Client: A tryptophan sits in a loop at the site I'm interested in, on a Nudix hydrolase domain-containing protein from Actinomycetes. My binder is a nanobody.

The target is: MEPLAAEVWVIDPACTHVLLVRHRWRGWVPPGGKVEPGETPRAAASRELVEETGVWAELLPVPAAVSVRSYRADWSPTLGLSYAAIVDRDVPLDGQSGQPPRWFDLGEEWESVFPEDRGRIRAHVRRLAAGRSGAAC

The starting design is: QGQLVESGGGLVQPGGSLRLSCADAGSSFAINVLAWYRQAPGKERELVARITPEDDTKYADFVKGRFTISRDNAKSTLYLQMNSLKPEDTAMYYCARFSTKKFNNRLYWGQGTRVTVSA

Predicted starting complex, target first:
Amino acid sequence: MEPLAAEVWVIDPACTHVLLVRHRWRGWVPPGGKVEPGETPRAAASRELVEETGVWAELLPVPAAVSVRSYRADWSPTLGLSYAAIVDRDVPLDGQSGQPPRWFDLGEEWESVFPEDRGRIRAHVRRLAAGRSGAAC
Amino acid sequence: QGQLVESGGGLVQPGGSLRLSCADAGSSFAINVLAWYRQAPGKERELVARITPEDDTKYADFVKGRFTISRDNAKSTLYLQMNSLKPEDTAMYYCARFSTKKFNNRLYWGQGTRVTVSA
């Protein structure tokens, strides 16, 4: 698998919402993109988060998920790492033109070519809640 | 940790300069990501510049090289040098600290300092 992708599941401290961006072809997806030459997946995830939403955040130390998906018109599978971050919803958002970021309630559905993402994110949120003492979730 | 207190705002003519300061007496100043935001009347608060503990900087596109973010860890003070000011730079300017506790990322805000650019 030649291309490597990285994304961030940005969750609010109450663990009720996720921050997504509107992709022209893919619908609502986590902020993310390709890992560039000389870049780690973690660095790419942070860079894409800032570029697409204006949010800087320290990511959780361990990726939330790994996937193999066709992200491209050529349909080649791409290895993707999904990181997570906990961020207050009052942090100002500054999206790219035509691709606004938006918070979604995890109980609502959103239009996406990756409809399984909601379930994957919700499962991760449940794991965070089970493993964290007195913090968010 | 300590509160963020901005200073240095005021009235200035187009083309003029101001230097904003933000004092933070907290012991964690050096390890936080620090930023300047601004808010013009009727608009949403927007990033102006940010600086990481590694001194990596990012500027909003509208800055176009006119502003410089910097910090002095010994004085626990964040700065914004603003040159070539334009009327559209008129806004309330806020110091912000991104602080992480057990990976919970929060923004802490100062009270703001007003910058007015008017002929």
């Amino acid at each position: 698998m030649e291309p490597l992708a990285a994304e961030v599941w940005v969750i609010d401290p109450a663990c009720t919402h996720v921050l997504l961006v509107r992709h022209r072809w893919r619908g609502w997806v986590p902020p993310g993109g390709k890992v560039e030459p000389g870049e780690t997946p973690r660095a790419a995830a942070s860079r894409e988060l800032v570029e697409e939403t204006g949010v800087w955040a320290e990511l959780l130390p361990v990726p939330a998920a790994v996937s193999v998906r066709s992200y491209r018109a050529d349909w080649s599978p791409t290895l993707g790492l999904s990181y997570a971050a906990i961020v207050d919803r009052d942090v100002p958002l500054d999206g790219q033109s035509g691709q606004p970021p938006r918070w979604f309630d995890l109980g609502e559905e959103w239009e996406s070519v990756f409809p399984e993402d909601r379930g994957r994110i919700r499962a991760h949120v449940r794991r965070l809640a089970a493993g964290r003492s007195g913090a968010a979730c | 940790q300590g509160q963020l207190v901005e200073s240095g705002g005021g009235l200035v003519q187009p083309g003029g300069s101001l230097r904003l300061s933000c004092a933070d007496a907290g012991s964690s100043f050096a390890i936080n990501v620090l930023a300047w935001y601004r808010q013009a009347p009727g608009k949403e608060r927007e990033l102006v510049a940010r600086i990481t503990p590694e001194d990596d900087t990012k500027y909003a596109d509208f800055v176009k090289g006119r502003f410089t973010i910097s910090r002095d860890n010994a004085k626990s003070t964040l700065y914004l040098q603003m040159n070539s000011l334009k009327p559209e730079d008129t806004a309330m300017y806020y110091c912000a600290r991104f602080s992480t506790k057990k990976f919970n990322n929060r923004l802490y805000w100062g009270q703001g300092t007003r910058v007015t650019v008017s002929a």

Consultant: None of these binders has been made or assayed, so the structures and binding effects are all predictions. Numbering is sequential along each chain, with no antibody scheme. Your tryptophan is target Trp56, and the binder's CDR3 lies across the neighbouring loops and a strand bearing target Ile86 and Val87. Each trial is compared with the baseline, the best design so far.

Client: In CDR3, binder Asn105 touches target Ala57, Glu58 and Val87, and its side chain hydrogen-bonds to the backbone of Glu58 and Ile86. N105L would impair recognition. True?

Consultant: True, as predicted. The variant has no reliable placement on the target, so its contacts are unknown. Leucine cannot make those side-chain hydrogen bonds, which may matter in this baseline.

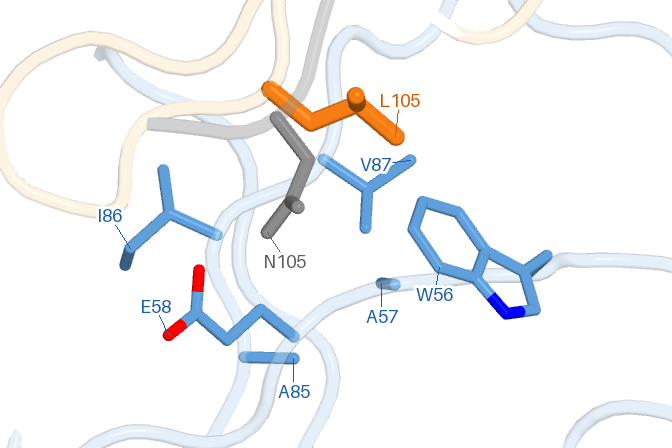
N105L is shown with the old side chain gray, the new one orange, and target residues including Ala57, Glu58 and Ile86 blue. In every panel, a dashed line is a polar contact in that particular model; only those that persist from model to model count as bonds in the text.

Client: Should N105F, at the same spot, go into the affinity-maturation round?

Consultant: No; it seems to undermine predicted binding. The modelled complex is uncertain, but a rigid phenyl ring may be too bulky between the target's loop and strand.

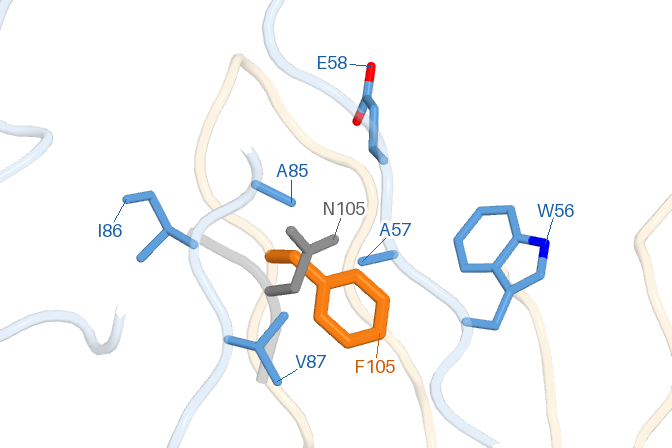
N105F is shown near target Ala57, Ile86 and Val87.

Client: Binder Arg106 forms a salt bridge with target Asp88. What would you anticipate from R106N?

Consultant: A decline in predicted binding, with no dependable structure to inspect. Asparagine is shorter and neutral, so losing the charge pair is the likely cost.

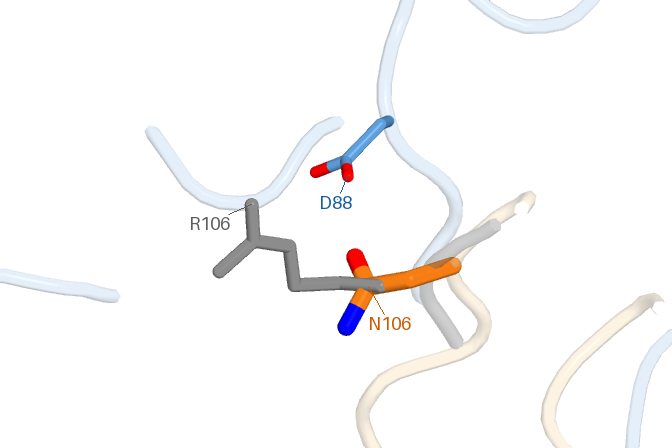
R106N is shown beside target Asp88.

Client: Binder Phe103 rests against target Glu58, Leu60 and Pro61. F103M would impair recognition. True?

Consultant: True, recognition is expected to suffer. Where methionine would sit is unclear, though a flexible chain probably covers this patch less well than a flat ring.

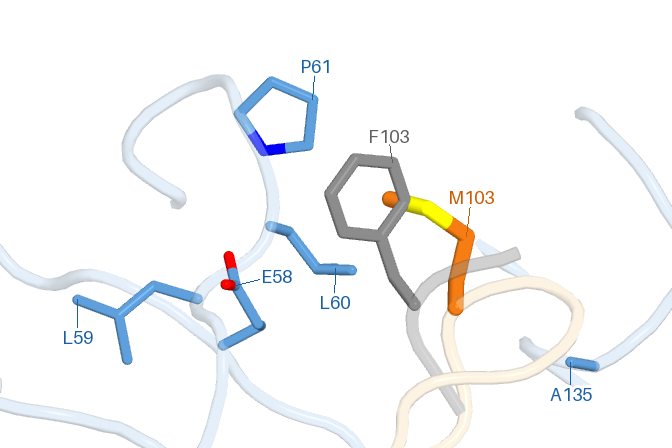
F103M is shown with target Glu58, Leu60 and Pro61.

Client: Back at binder Asn105, between target Ala57 and Val87, should N105Y go forward?

Consultant: No; modelled binding weakens, and the binder's position is in doubt. Like phenylalanine, tyrosine may simply take up too much room.

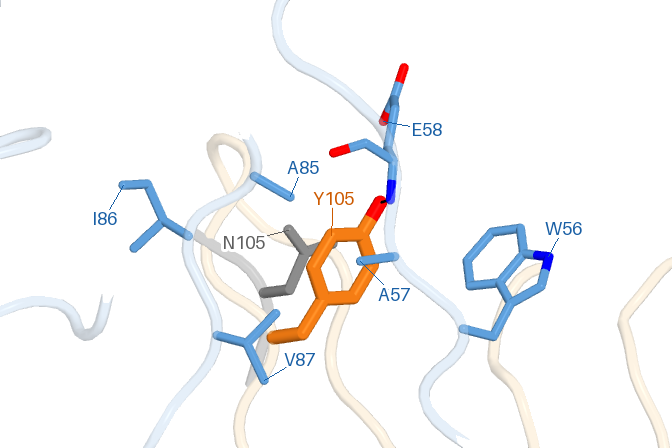
N105Y is shown near target Ala57, Glu58 and Val87.

Client: Binder Leu107, further along CDR3, touches target Val91. What would you expect from L107V?

Consultant: A predicted improvement, so L107V enters the baseline. Valine keeps the Val91 contact and also meets target Pro92. Its shorter side chain may let this part of CDR3 settle closer to the target loop.

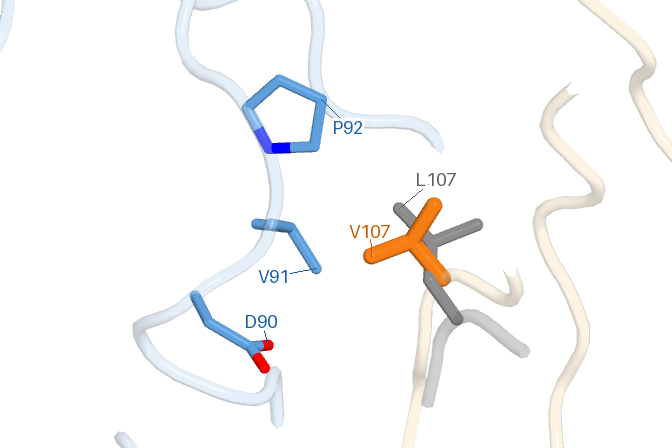
L107V is shown with target Asp90, Val91 and Pro92.

Client: In that baseline, binder Asn105 still touches target Ala57 and Val87 and keeps its hydrogen bonds. N105V would impair recognition. True?

Consultant: Not true; predicted recognition stays about steady, and the baseline keeps asparagine. Valine loses the side-chain hydrogen bonds but retains both contacts and the backbone-to-backbone bonds with target Ile86 and Asp88. Binder Phe98 shifts from target Trp56 to Val91, while binder Asn104 reaches target Ile86 and binder Val107 reaches target Asp90. The gains and losses may cancel.

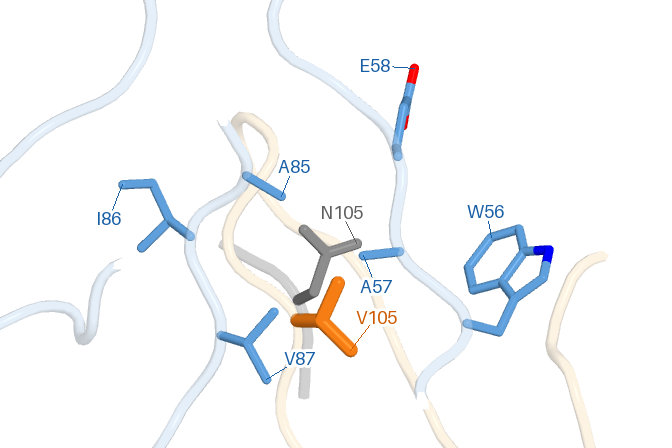
N105V is shown among target Ala57, Ile86 and Val87.

Client: Binder Arg50, in CDR2, lies against target Trp56. Should R50I go into the maturation round?

Consultant: No; it seems to undermine computed binding severely. No trustworthy arrangement emerges. Possibly isoleucine, which branches right next to the backbone, fits poorly beside the tryptophan.

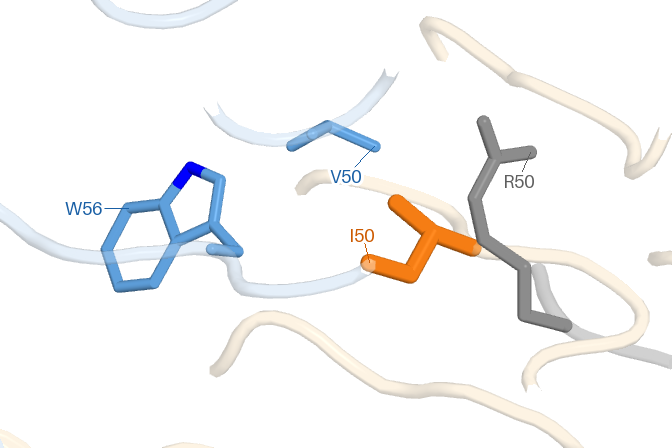
R50I is shown with target Val50 and Trp56.

Client: With Val107 in the binder, and its Asn105 still bonded to the backbone of target Glu58 and Ile86, what would you anticipate from N105L?

Consultant: A large predicted improvement, and it joins the baseline. Leucine touches target Ala57 and Val87, extends to Val91, and preserves the backbone pairing with Ile86 and Asp88. The surrounding contacts shift as they do with N105V, so leucine's longer nonpolar reach is the likely advantage. The same edit fares worse when the binder has Leu107, which suggests that the smaller valine leaves it room near target Val91.

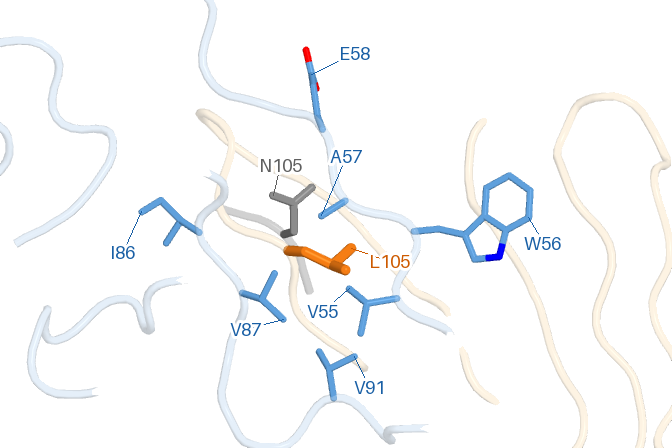
N105L is shown with target Ala57, Val87 and Val91.

Client: Binder Asn104 now contacts target Pro13 and Ile86. N104Y would impair recognition. True?

Consultant: True, according to the prediction. Tyrosine keeps both contacts and even adds a hydrogen bond to target Asp88, so the contacts don't explain the decline.

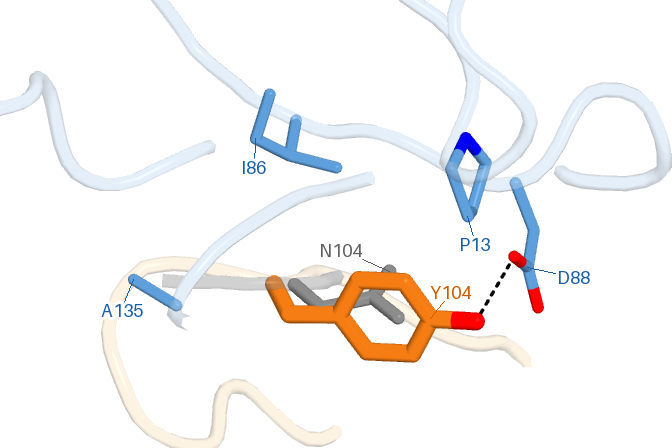
N104Y is shown near target Pro13, Ile86 and Asp88.

Client: Binder Thr100, in CDR3, only grazes target Glu58. Should T100L be included?

Consultant: No; predicted binding falls sharply. Leucine makes fuller contact with Glu58, and binder Phe98 regains target Trp56, but binder Thr52 loses its own contact with that ring. The extra bulk may nudge the binder out of a better seating.

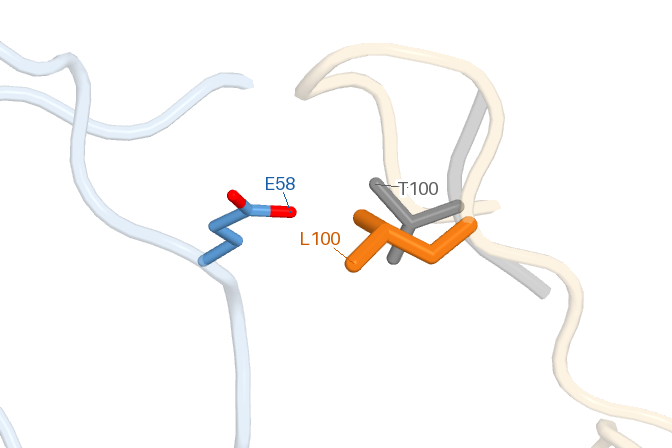
T100L is shown beside target Glu58.

Client: Binder Leu105 nestles among target Ala57, Val87 and Val91. What would you expect from L105I?

Consultant: A steep decline in modelled binding, with a complex too uncertain to read. The two side chains are the same size and similarly nonpolar, so the position of the branch probably matters.

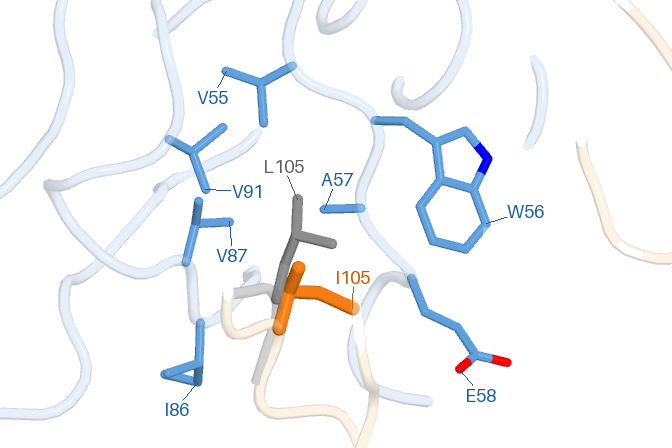
L105I is shown among target Ala57, Val87 and Val91.

Client: Returning to binder Arg50, against target Trp56: R50K would impair recognition. True?

Consultant: Not true; recognition is predicted to hold roughly level, so arginine stays. Lysine keeps the Trp56 contact, hydrogen-bonds to the backbone of target Gly54 and forms a salt bridge with target Asp94, which binder Leu47 now touches too. The new polar bonds may only repay the cost of shedding water.

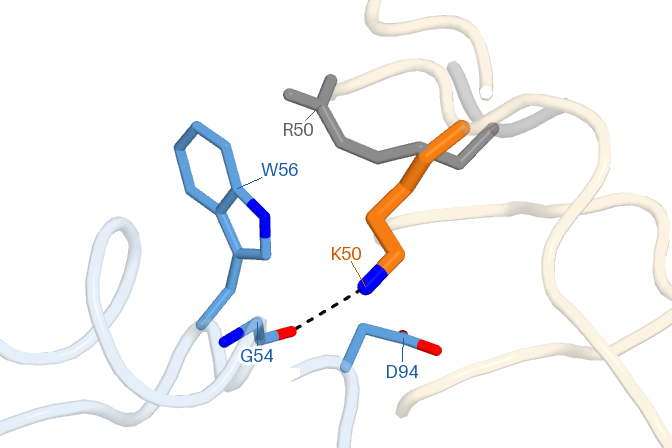
R50K is shown with target Gly54, Trp56 and Asp94.

Client: Should L105G go forward, replacing the binder side chain that meets target Ala57, Val87 and Val91?

Consultant: No; it is expected to weaken binding greatly, and the binder cannot be placed with any certainty. Glycine presumably leaves that nonpolar space empty and loosens the backbone that pairs with the target.

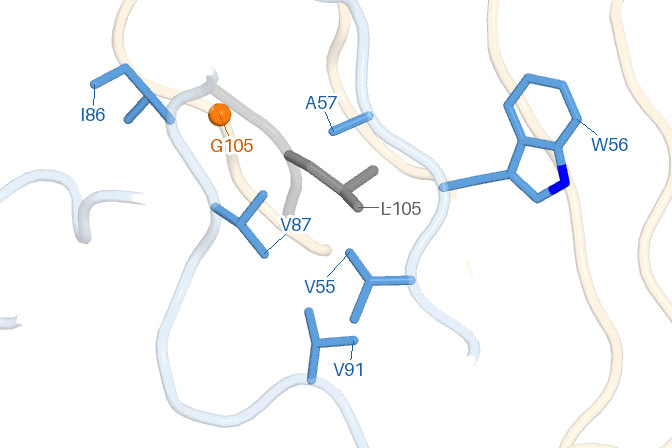
L105G is shown near target Ala57, Val87 and Val91.

Client: What would you anticipate from R50L, again where the binder's arginine meets target Trp56?

Consultant: Essentially no change in predicted binding, and the baseline stands. Leucine also leans on Trp56, so a positive charge appears unnecessary. Arginine, lysine and leucine all lack isoleucine's early branch, which may be why they are tolerated.

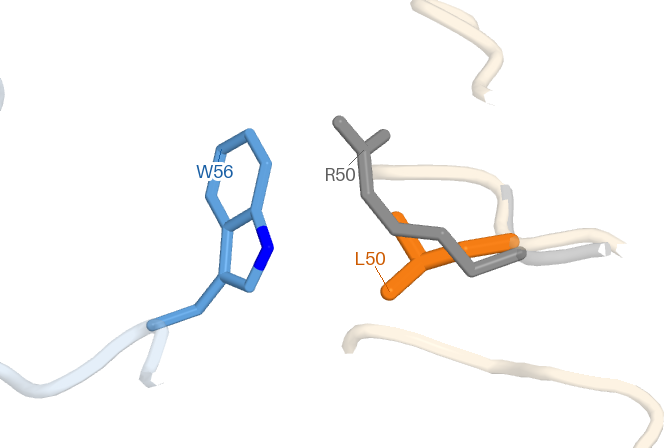
R50L is shown against target Trp56.

Client: At binder Asn104, next to target Pro13 and Ile86, N104I would impair recognition. True?

Consultant: Not true; recognition is predicted to improve, and N104I joins the baseline. Isoleucine touches the same two residues. Both are nonpolar, so a compact hydrocarbon side chain probably suits them better than asparagine's amide or tyrosine's large ring.

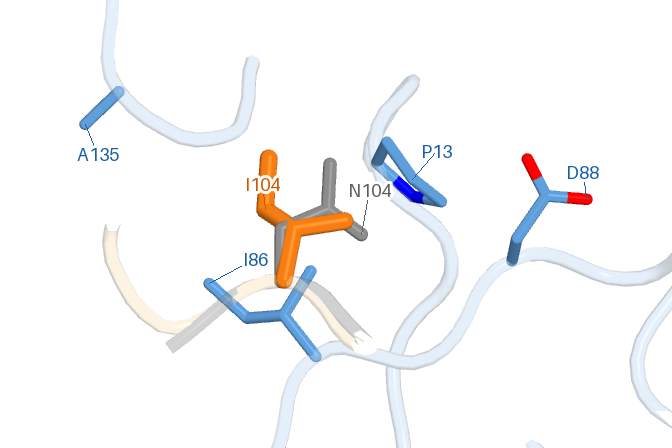
N104I is shown with target Pro13, Ile86 and Asp88.

Client: With Ile104 next door, binder Leu105 still meets target Ala57, Val87 and Val91. Should L105I go into the round on this baseline?

Consultant: No; computed binding is far poorer. Isoleucine keeps Ala57, Val87 and the backbone pairing but no longer reaches Val91. The salt bridge from binder Lys58 to target Asp94 also disappears. Either loss could contribute, and both may stem from the altered side-chain shape.

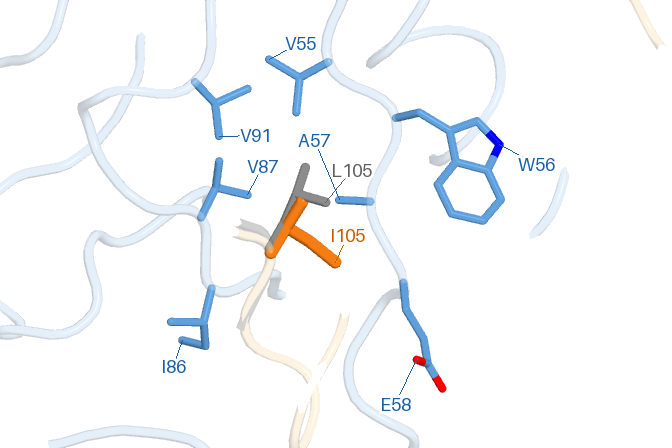
L105I is shown with target Ala57, Ile86, Val87 and Val91.

Client: Which design ranks highest overall?

Consultant: The one carrying N104I/N105L/L107V, which is predicted to bind far better than the start and has a confidently modelled interface.

Its sequence is: QGQLVESGGGLVQPGGSLRLSCADAGSSFAINVLAWYRQAPGKERELVARITPEDDTKYADFVKGRFTISRDNAKSTLYLQMNSLKPEDTAMYYCARFSTKKFILRVYWGQGTRVTVSA

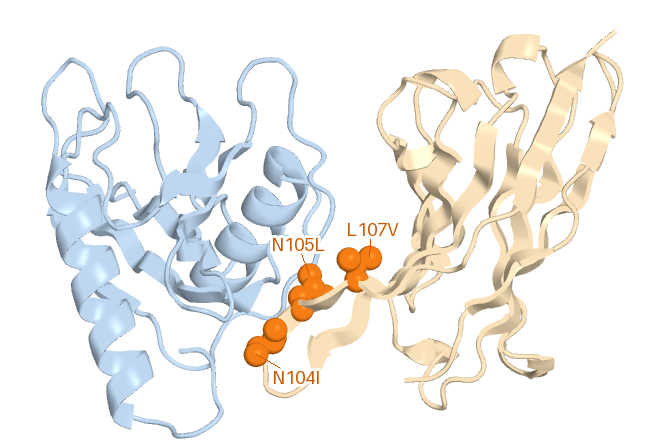
The whole final complex is shown with the target pale blue, the binder pale orange, and the side chains changed by N104I/N105L/L107V as orange spheres.

Client: So what does this target want from a binder?

Consultant: The predictions favor a CDR3 that pairs its backbone with target Ile86 and Asp88 and surrounds that pairing with well-fitted nonpolar side chains. Binder position 105 does best as leucine, reaching target Ala57, Val87 and Val91, provided binder position 107 is the small valine. Binder position 104 prefers isoleucine against target Pro13 and Ile86. On either side, keep binder Phe103 for the patch around target Leu60 and Pro61, and binder Arg106 for the charge of target Asp88.

Against target Trp56, binder position 50 accepts arginine, lysine or leucine. Binder Val33 and Thr52 also touch that ring, binder Tyr37, Phe98 and Trp109 gather around target Pro92, and binder Lys58 pairs with target Asp94, though no trial tests those positions.

The predictions disfavor isoleucine at binder positions 50 and 105, glycine at 105, leucine at 100 and tyrosine at 104. Aromatic rings at 105 also fare worse, at least alongside Leu107. Extra polar bonds bring no predicted gain in these trials; what the site appears to reward is a side chain shaped to fit both the target and its own neighbours.